The target was an AMP-activated protein kinase glycogen-binding domain-containing protein from Lentisphaerota.

Target sequence: MTKKKELRCETKGNAPQDTSKRKRVVLTIDVGPGKNVSVAGNFNDWDPTAKQLNDKHGSGVYSCALLLKPGTYEYKFVIDGVWCVDTGNPHFAPNDLGTLNSVLIVE

Starting minibinder sequence: MRLTREQAERIFRTMLRILGGVLSPEARAELEEMYRKHGSKVVRFLAPDPPDEVARALRRAFRELRRAKPGERPEARARFFEALRRYLAQ

Computed backbone of the complex, before any changes:
Amino acid sequence: MTKKKELRCETKGNAPQDTSKRKRVVLTIDVGPGKNVSVAGNFNDWDPTAKQLNDKHGSGVYSCALLLKPGTYEYKFVIDGVWCVDTGNPHFAPNDLGTLNSVLIVE
Amino acid sequence: MRLTREQAERIFRTMLRILGGVLSPEARAELEEMYRKHGSKVVRFLAPDPPDEVARALRRAFRELRRAKPGERPEARARFFEALRRYLAQ
């Protein structure tokens, strides 16, 4: 049977406002070493393969940098194929799947 | 994935905010009591969990409650609490 393997987010996500230069935003998550961690959101068309996070120090803390124009974005982490919110970020929005997305506010 | 107490509380408060007026005062009190009794389990379906049919049913019921029009709300609340009780029982 085909497994439903992606979280589709048909939210009322805001388009970025094009009012200034792109900003560097760092995302981090602590999920322990030896994981495949990526981030998907409206900034990369919810593609779980587009942006990987790296565990630079082998500590289990994964990070990446994004260049984003000011605006409000929605995203989730994908950890060994499992989609989850950014538990270190207190901002959430509901989605059309009956779960939550994390909210990233740039400026 | 395991939620800390603080993380679970933030998700629970978000859940209450999202539902807002679609919960009657009685339904809100019931949901708060369930959270007191079961803790983070009440909100786990909103955060990462392995997919299963009981969790999927709860997520559908949550979405439907969130979007329910005033006349639909009593039945939508009943369906949500039934789905939540099944989820908590497993």

All structures and binding effects described here came from model predictions, and experiments might show something different.

The first variant carried L3K, and predicted affinity fell sharply. Leu3, in the binder's N-terminal loop, had rested against the target's Thr87. With lysine there, the binder could not be placed on the target with confidence, so there were no new contacts to compare. Replacing a branched hydrocarbon with a flexible, charged chain may have disturbed this contact or the loop's own packing. The starting design remained the incumbent.

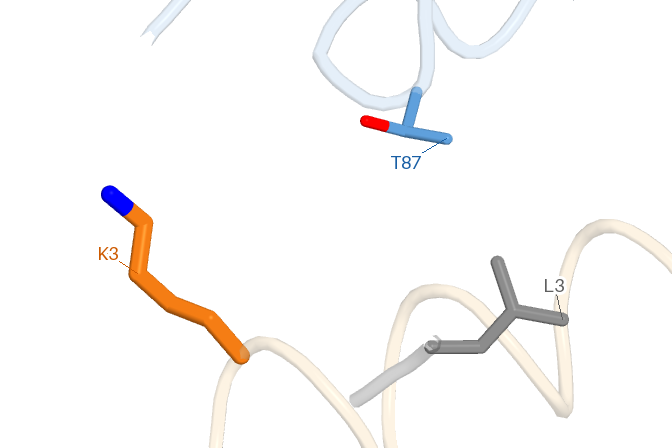
L3K near Thr87, with the variant laid onto the earlier pose; the old side chain is gray, the new one orange and target residues blue. Dashes in these pictures mark polar contacts in a single prediction; the text counts only contacts that most of the models share.

With F45N, in the binder's helix 3, the modelled interaction got weaker. Phe45 had only grazed the target's Gly98 and Thr99, and the asparagine variant had no reliable bound position. So light a contact hardly explained the loss. The aromatic ring may have helped hold the binder's helices together, a job that a small polar amide does poorly. Phe45 was kept.

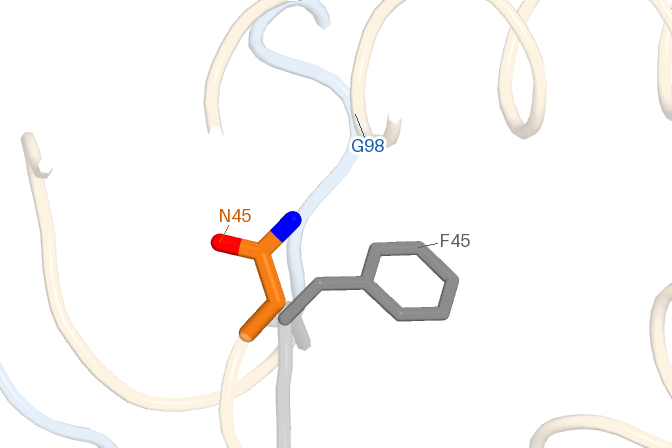
F45N beside the target's Gly98.

R17M, in helix 1, lowered predicted affinity. The binder's Arg17 had made only glancing contact with the target's Phe92. Methionine preserved a long side chain while removing the charge, but its model was too uncertain to show how it met the target. The contacts left this result unexplained, and the substitution was dropped.

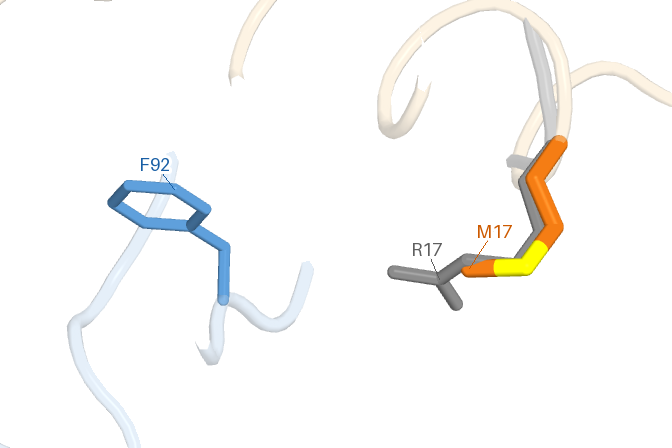
R17M near the target's Phe92, with the variant laid onto the earlier pose.

P48V made the modelled interaction much stronger. In the loop after the binder's helix 3, Pro48 had skimmed the target strand formed by Val82, Trp83 and Cys84, whereas valine settled against Cys84. Valine favors an extended backbone and has the amide hydrogen that proline lacks, so it may have helped the loop lie along that strand as well as supplying a nonpolar contact. This variant became the incumbent.

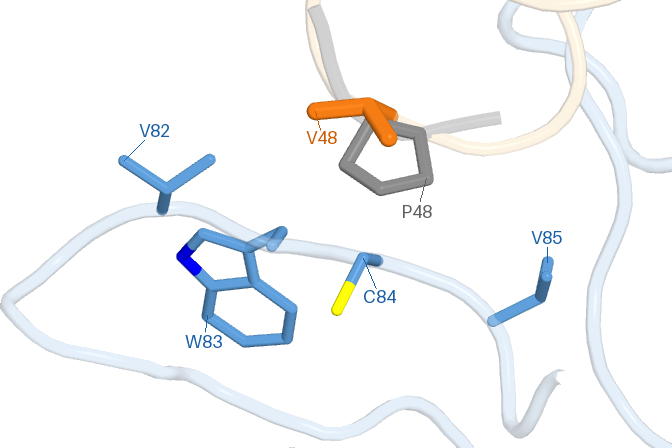
P48V alongside the target's Val82, Trp83, Cys84 and Val85.

Predicted affinity increased with R10L, in helix 1. The binder's Arg10 had lain against the target's Pro90, and leucine kept that contact while also reaching Phe92. Proline and phenylalanine rings present a nonpolar surface, which plausibly suited leucine better than a chain ending in a charge. Elsewhere, the binder's Arg67 gained a salt bridge with the target's Asp96, so the local packing was not the only difference. R10L joined P48V in the incumbent.

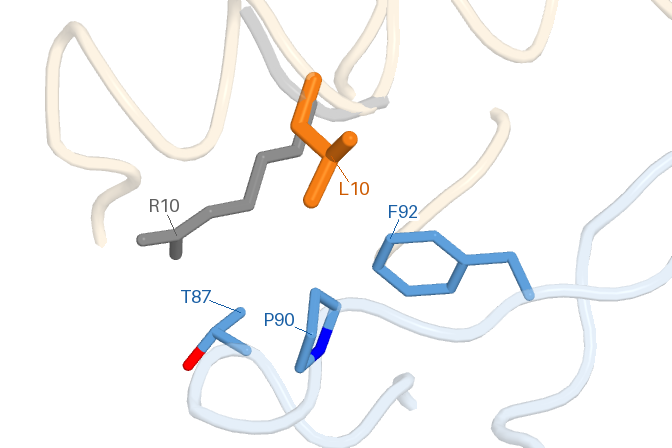
R10L with the target's Thr87, Pro90 and Phe92.

M1L left predicted affinity about the same. At the binder's N-terminus, leucine touched the target's Cys84 and Thr87 just as methionine had, consistent with one medium-sized hydrophobic residue standing in for another. The salt bridge from the binder's Arg67 to the target's Asp96 disappeared without an evident net cost. The incumbent retained Met1.

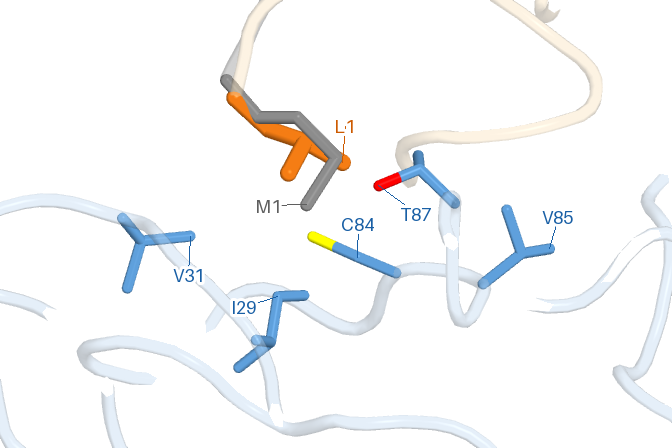
M1L among the target's Ile29, Val31, Cys84, Val85 and Thr87, with the old binder laid onto the new pose.

For I18M, in helix 1, predicted affinity was far lower. The binder's Ile18 had sat against the target's Pro94. Methionine still met Pro94 and extended to Leu100, but the binder's Phe62, on helix 4, lost its contact with the target's Gly98. The longer, unbranched chain may have shifted a close fit between the helices and the target, so that reaching another residue came at the expense of neighboring packing. Ile18 stayed.

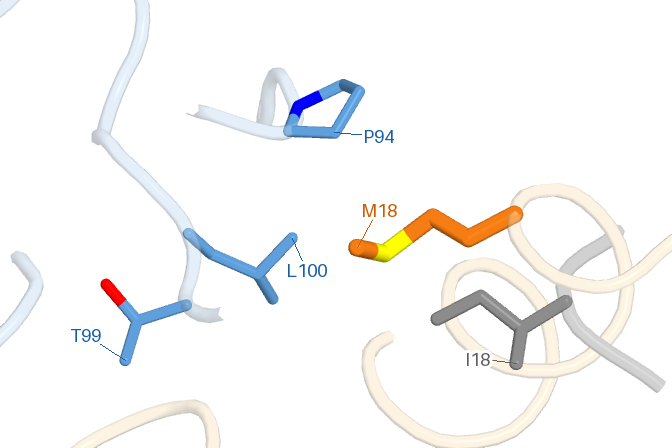
I18M next to the target's Pro94, Thr99 and Leu100.

The modelled interaction became much weaker with L3A. In the incumbent, the binder's Leu3 only brushed the target's Thr87, and alanine had no consistent contact with the target. The penalty was out of proportion to that small loss. Together with the lysine result, it suggested that leucine's hydrophobic bulk mattered for another reason, perhaps anchoring the N-terminal loop to the rest of the binder. The substitution was rejected.

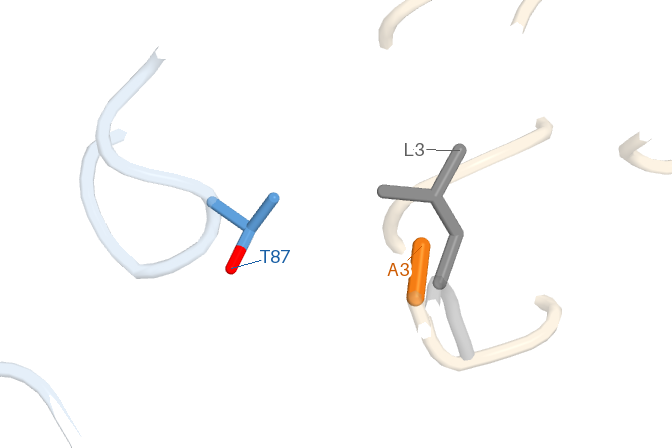
L3A near the target's Thr87.

A47Q, at the end of helix 3, decreased predicted affinity. The binder's Ala47 had formed a backbone-to-backbone hydrogen bond with the target's Val85. Glutamine preserved it and added side-chain contact with Val85 and Thr87, while the binder's Leu3 also pressed more closely on Thr87. However, the binder's Leu46 lost its own backbone hydrogen bond with the target's Leu100. Accommodating the larger side chain may have pulled this segment out of alignment, costing more than the extra contact returned. Ala47 was retained.

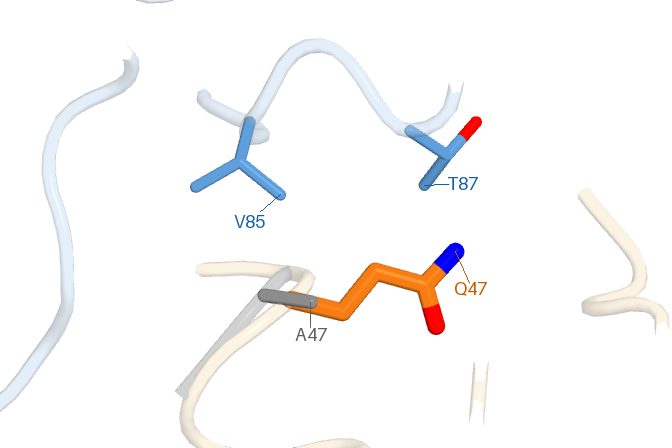
A47Q beside the target's Val85 and Thr87.

L46M gave a weaker modelled interaction. Leu46, in the binder's helix 3, had nestled against the target's Thr99 and Leu100 and made a backbone hydrogen bond with the latter. Methionine kept both the bond and the packing at Leu100 but no longer met Thr99. Since both residues are hydrophobic, the likely difference was shape, with leucine's fork covering this stretch of strand better than a linear chain. The incumbent was unchanged.

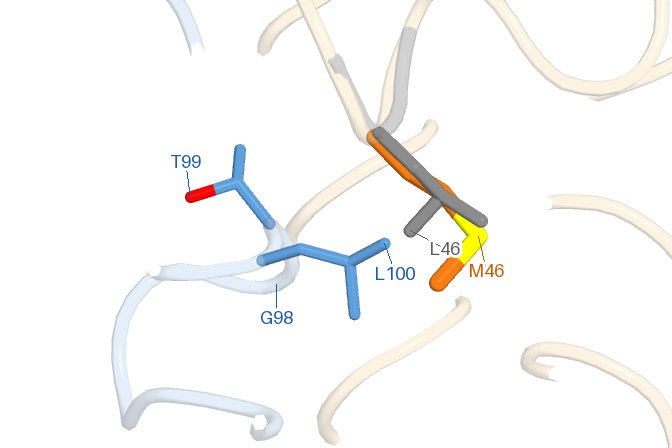
L46M with the target's Gly98, Thr99 and Leu100.

With M1Y, predicted affinity held about level. Tyrosine at the binder's N-terminus kept methionine's contacts with the target's Cys84 and Thr87, spread onto Ile29 and Ile79, and hydrogen-bonded to the backbone of Val85. The contacts did not explain why this broader footprint brought no gain, although fixing a mobile chain end in place can carry a cost of its own. Met1 was again kept.

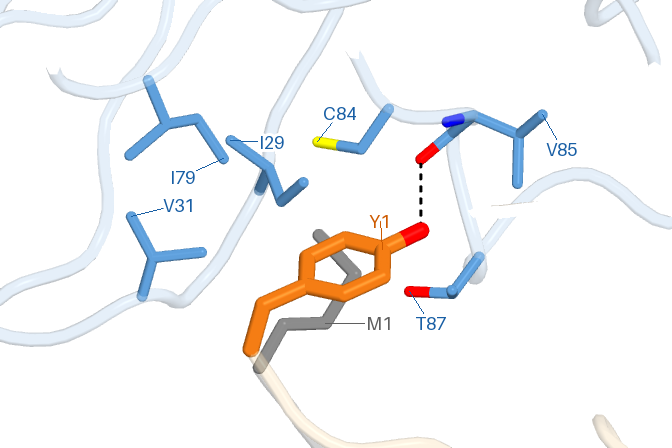
M1Y among the target's Ile29, Val31, Ile79, Cys84, Val85 and Thr87.

R67N, in helix 4, made no clear difference to the modelled interaction. The binder's Arg67 had formed the salt bridge with the target's Asp96, and the shorter, neutral asparagine made no lasting contact. As the M1L variant had suggested, this ion pair seemed dispensable, perhaps because water solvated the two charges about as well as they satisfied each other. The substitution was not carried forward.

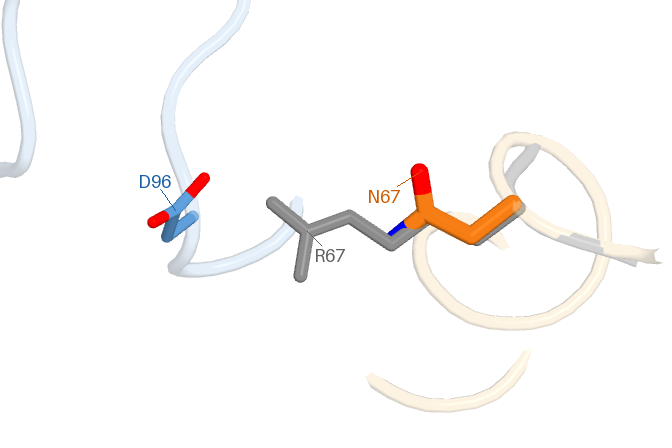
R67N near the target's Asp96.

Predicted affinity was essentially unchanged by R63Y, also in helix 4. The binder's Arg63 had lain against the target's Asp96 and hydrogen-bonded to its backbone. Tyrosine maintained the packing without the hydrogen bond, and the neighboring salt bridge from Arg67 was lost too. Either these polar links contributed little or the aromatic ring made up for them. Arg63 remained in the incumbent.

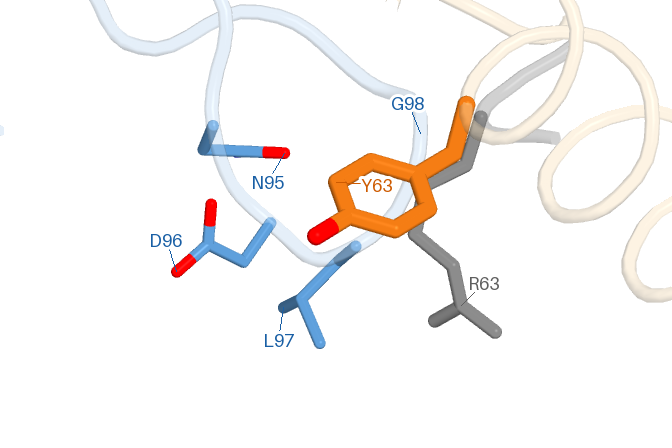
R63Y with the target's Asn95, Asp96, Leu97 and Gly98.

K41R, in helix 3, left the modelled interaction about as strong as before. Neither lysine nor arginine at this binder position made persistent contact with the target. The exchange conserved a long, positively charged side chain away from the interface, which fitted the lack of effect. Lys41 was kept.

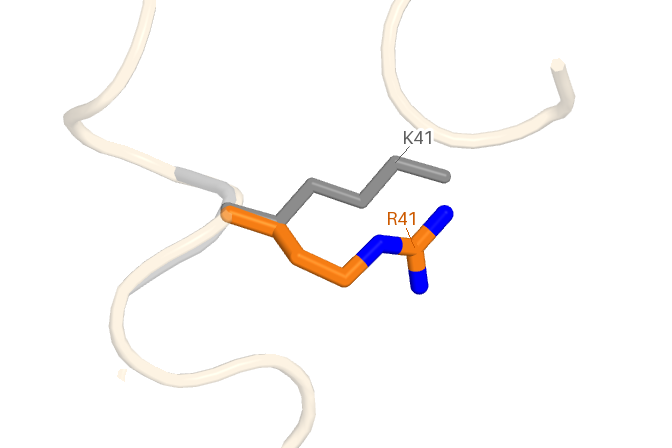
K41R, with no target residue close enough to be drawn.

R59S, in helix 4, increased predicted affinity. The binder's Arg59 had stretched across the target's Gly98 and Thr99, while serine touched only Gly98. Glycine has no side chain and allows a partner to approach closely, so a short, neutral residue may have fitted here with less crowding and no charge to shield from water. The incumbent now carried R59S along with R10L and P48V.

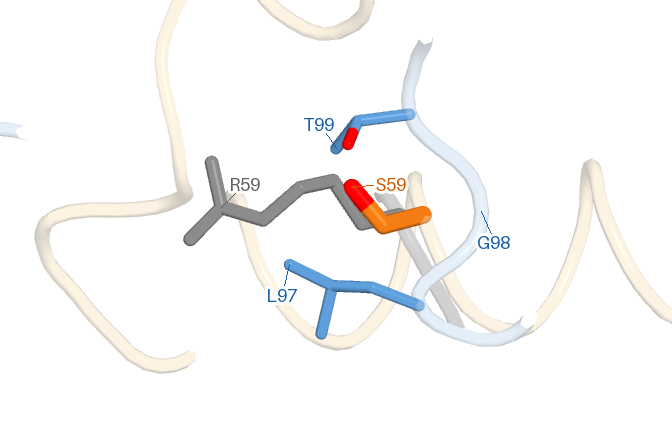
R59S beside the target's Leu97, Gly98 and Thr99.

P50I produced no appreciable change in predicted affinity. Pro50, in the binder's loop between helices 3 and 4, had leaned on the target's Leu97. Isoleucine did not hold that contact despite being hydrophobic, while the binder's adjacent Asp49 gained a hydrogen bond to the target's Thr99. The loop may have traded one modest interaction for another. Pro50 stayed in place.

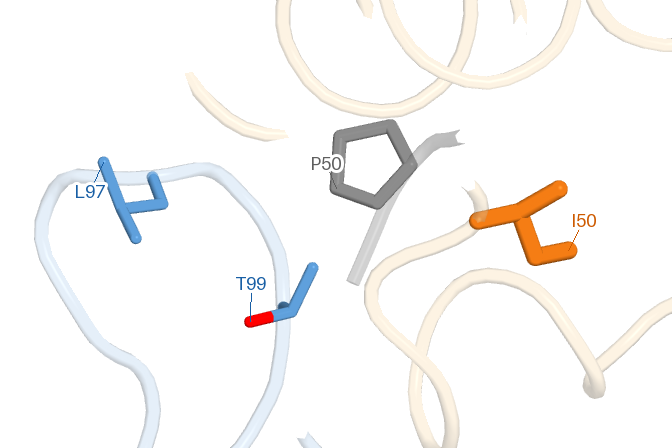
P50I near the target's Leu97 and Thr99.

With S59T, predicted affinity stayed roughly where it was. Threonine in the binder's helix 4 kept serine's contact with the target's Gly98, added packing against Thr99 and hydrogen-bonded to the backbone of Leu97. Because it restored contact with Thr99 without a penalty, losing that contact was probably not why serine had helped. Both results fitted a preference for a small, uncharged side chain over arginine. Ser59 was retained.

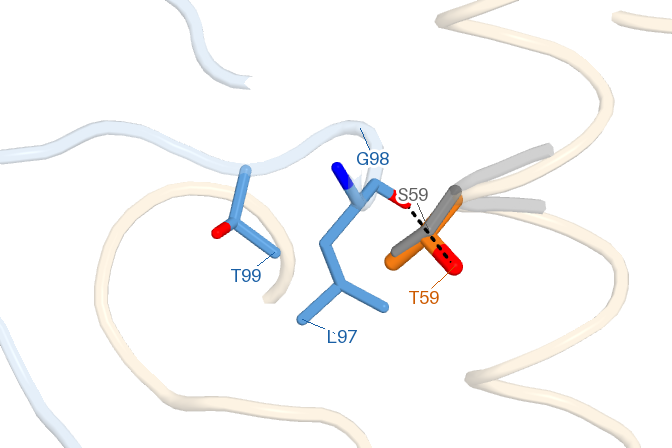
S59T with the target's Leu97, Gly98 and Thr99.

The best design overall combined R10L, P48V and R59S. Its predicted affinity was far higher than that of the starting design, and its interface was modelled with confidence.

Final minibinder sequence: MRLTREQAELIFRTMLRILGGVLSPEARAELEEMYRKHGSKVVRFLAVDPPDEVARALSRAFRELRRAKPGERPEARARFFEALRRYLAQ

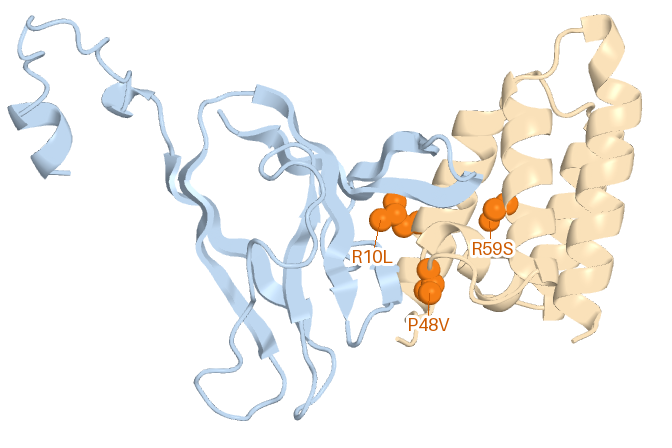
The whole final complex, with the target pale blue, the binder pale orange and the side chains that differ from the start as orange spheres.

Taken together, the predictions favored compact, nonpolar side chains on the target's Pro90, Phe92 and Pro94. The binder's helix 1 supplied these through Leu10, Ile11 and Ile18, supported by Thr14. Along the target's strands, the favored arrangement was a branched Leu46 against Thr99 and Leu100 and a small Ala47, with backbone hydrogen bonds to Leu100 and Val85 respectively. Valine was strongly preferred to proline at binder position 48, although its contact with Cys84 was not a steady feature of the final model, so its benefit may have lain in shaping the loop. Next to it, Asp49 formed a salt bridge with the target's Lys76, a backbone hydrogen bond with Trp83, and packing contacts with Trp83 and Leu97.

On helix 4, the predictions favored serine or threonine at position 59, beside Phe62 on the target's Gly98. The binder's Arg66 met the target's Pro94 and the backbone of Asn95, and Gln7 on helix 1 bonded to the backbone of Thr87, but neither was varied. Binder positions 1, 41, 50, 63 and 67 tolerated the substitutions tried, and the polar links to the target's Asp96 appeared optional. The predictions argued against methionine in place of the branched residues at 18 and 46, and against enlarging Ala47 to glutamine. They also favored keeping Leu3, Arg17 and Phe45, whose replacement lowered predicted affinity even though they made little contact with the target.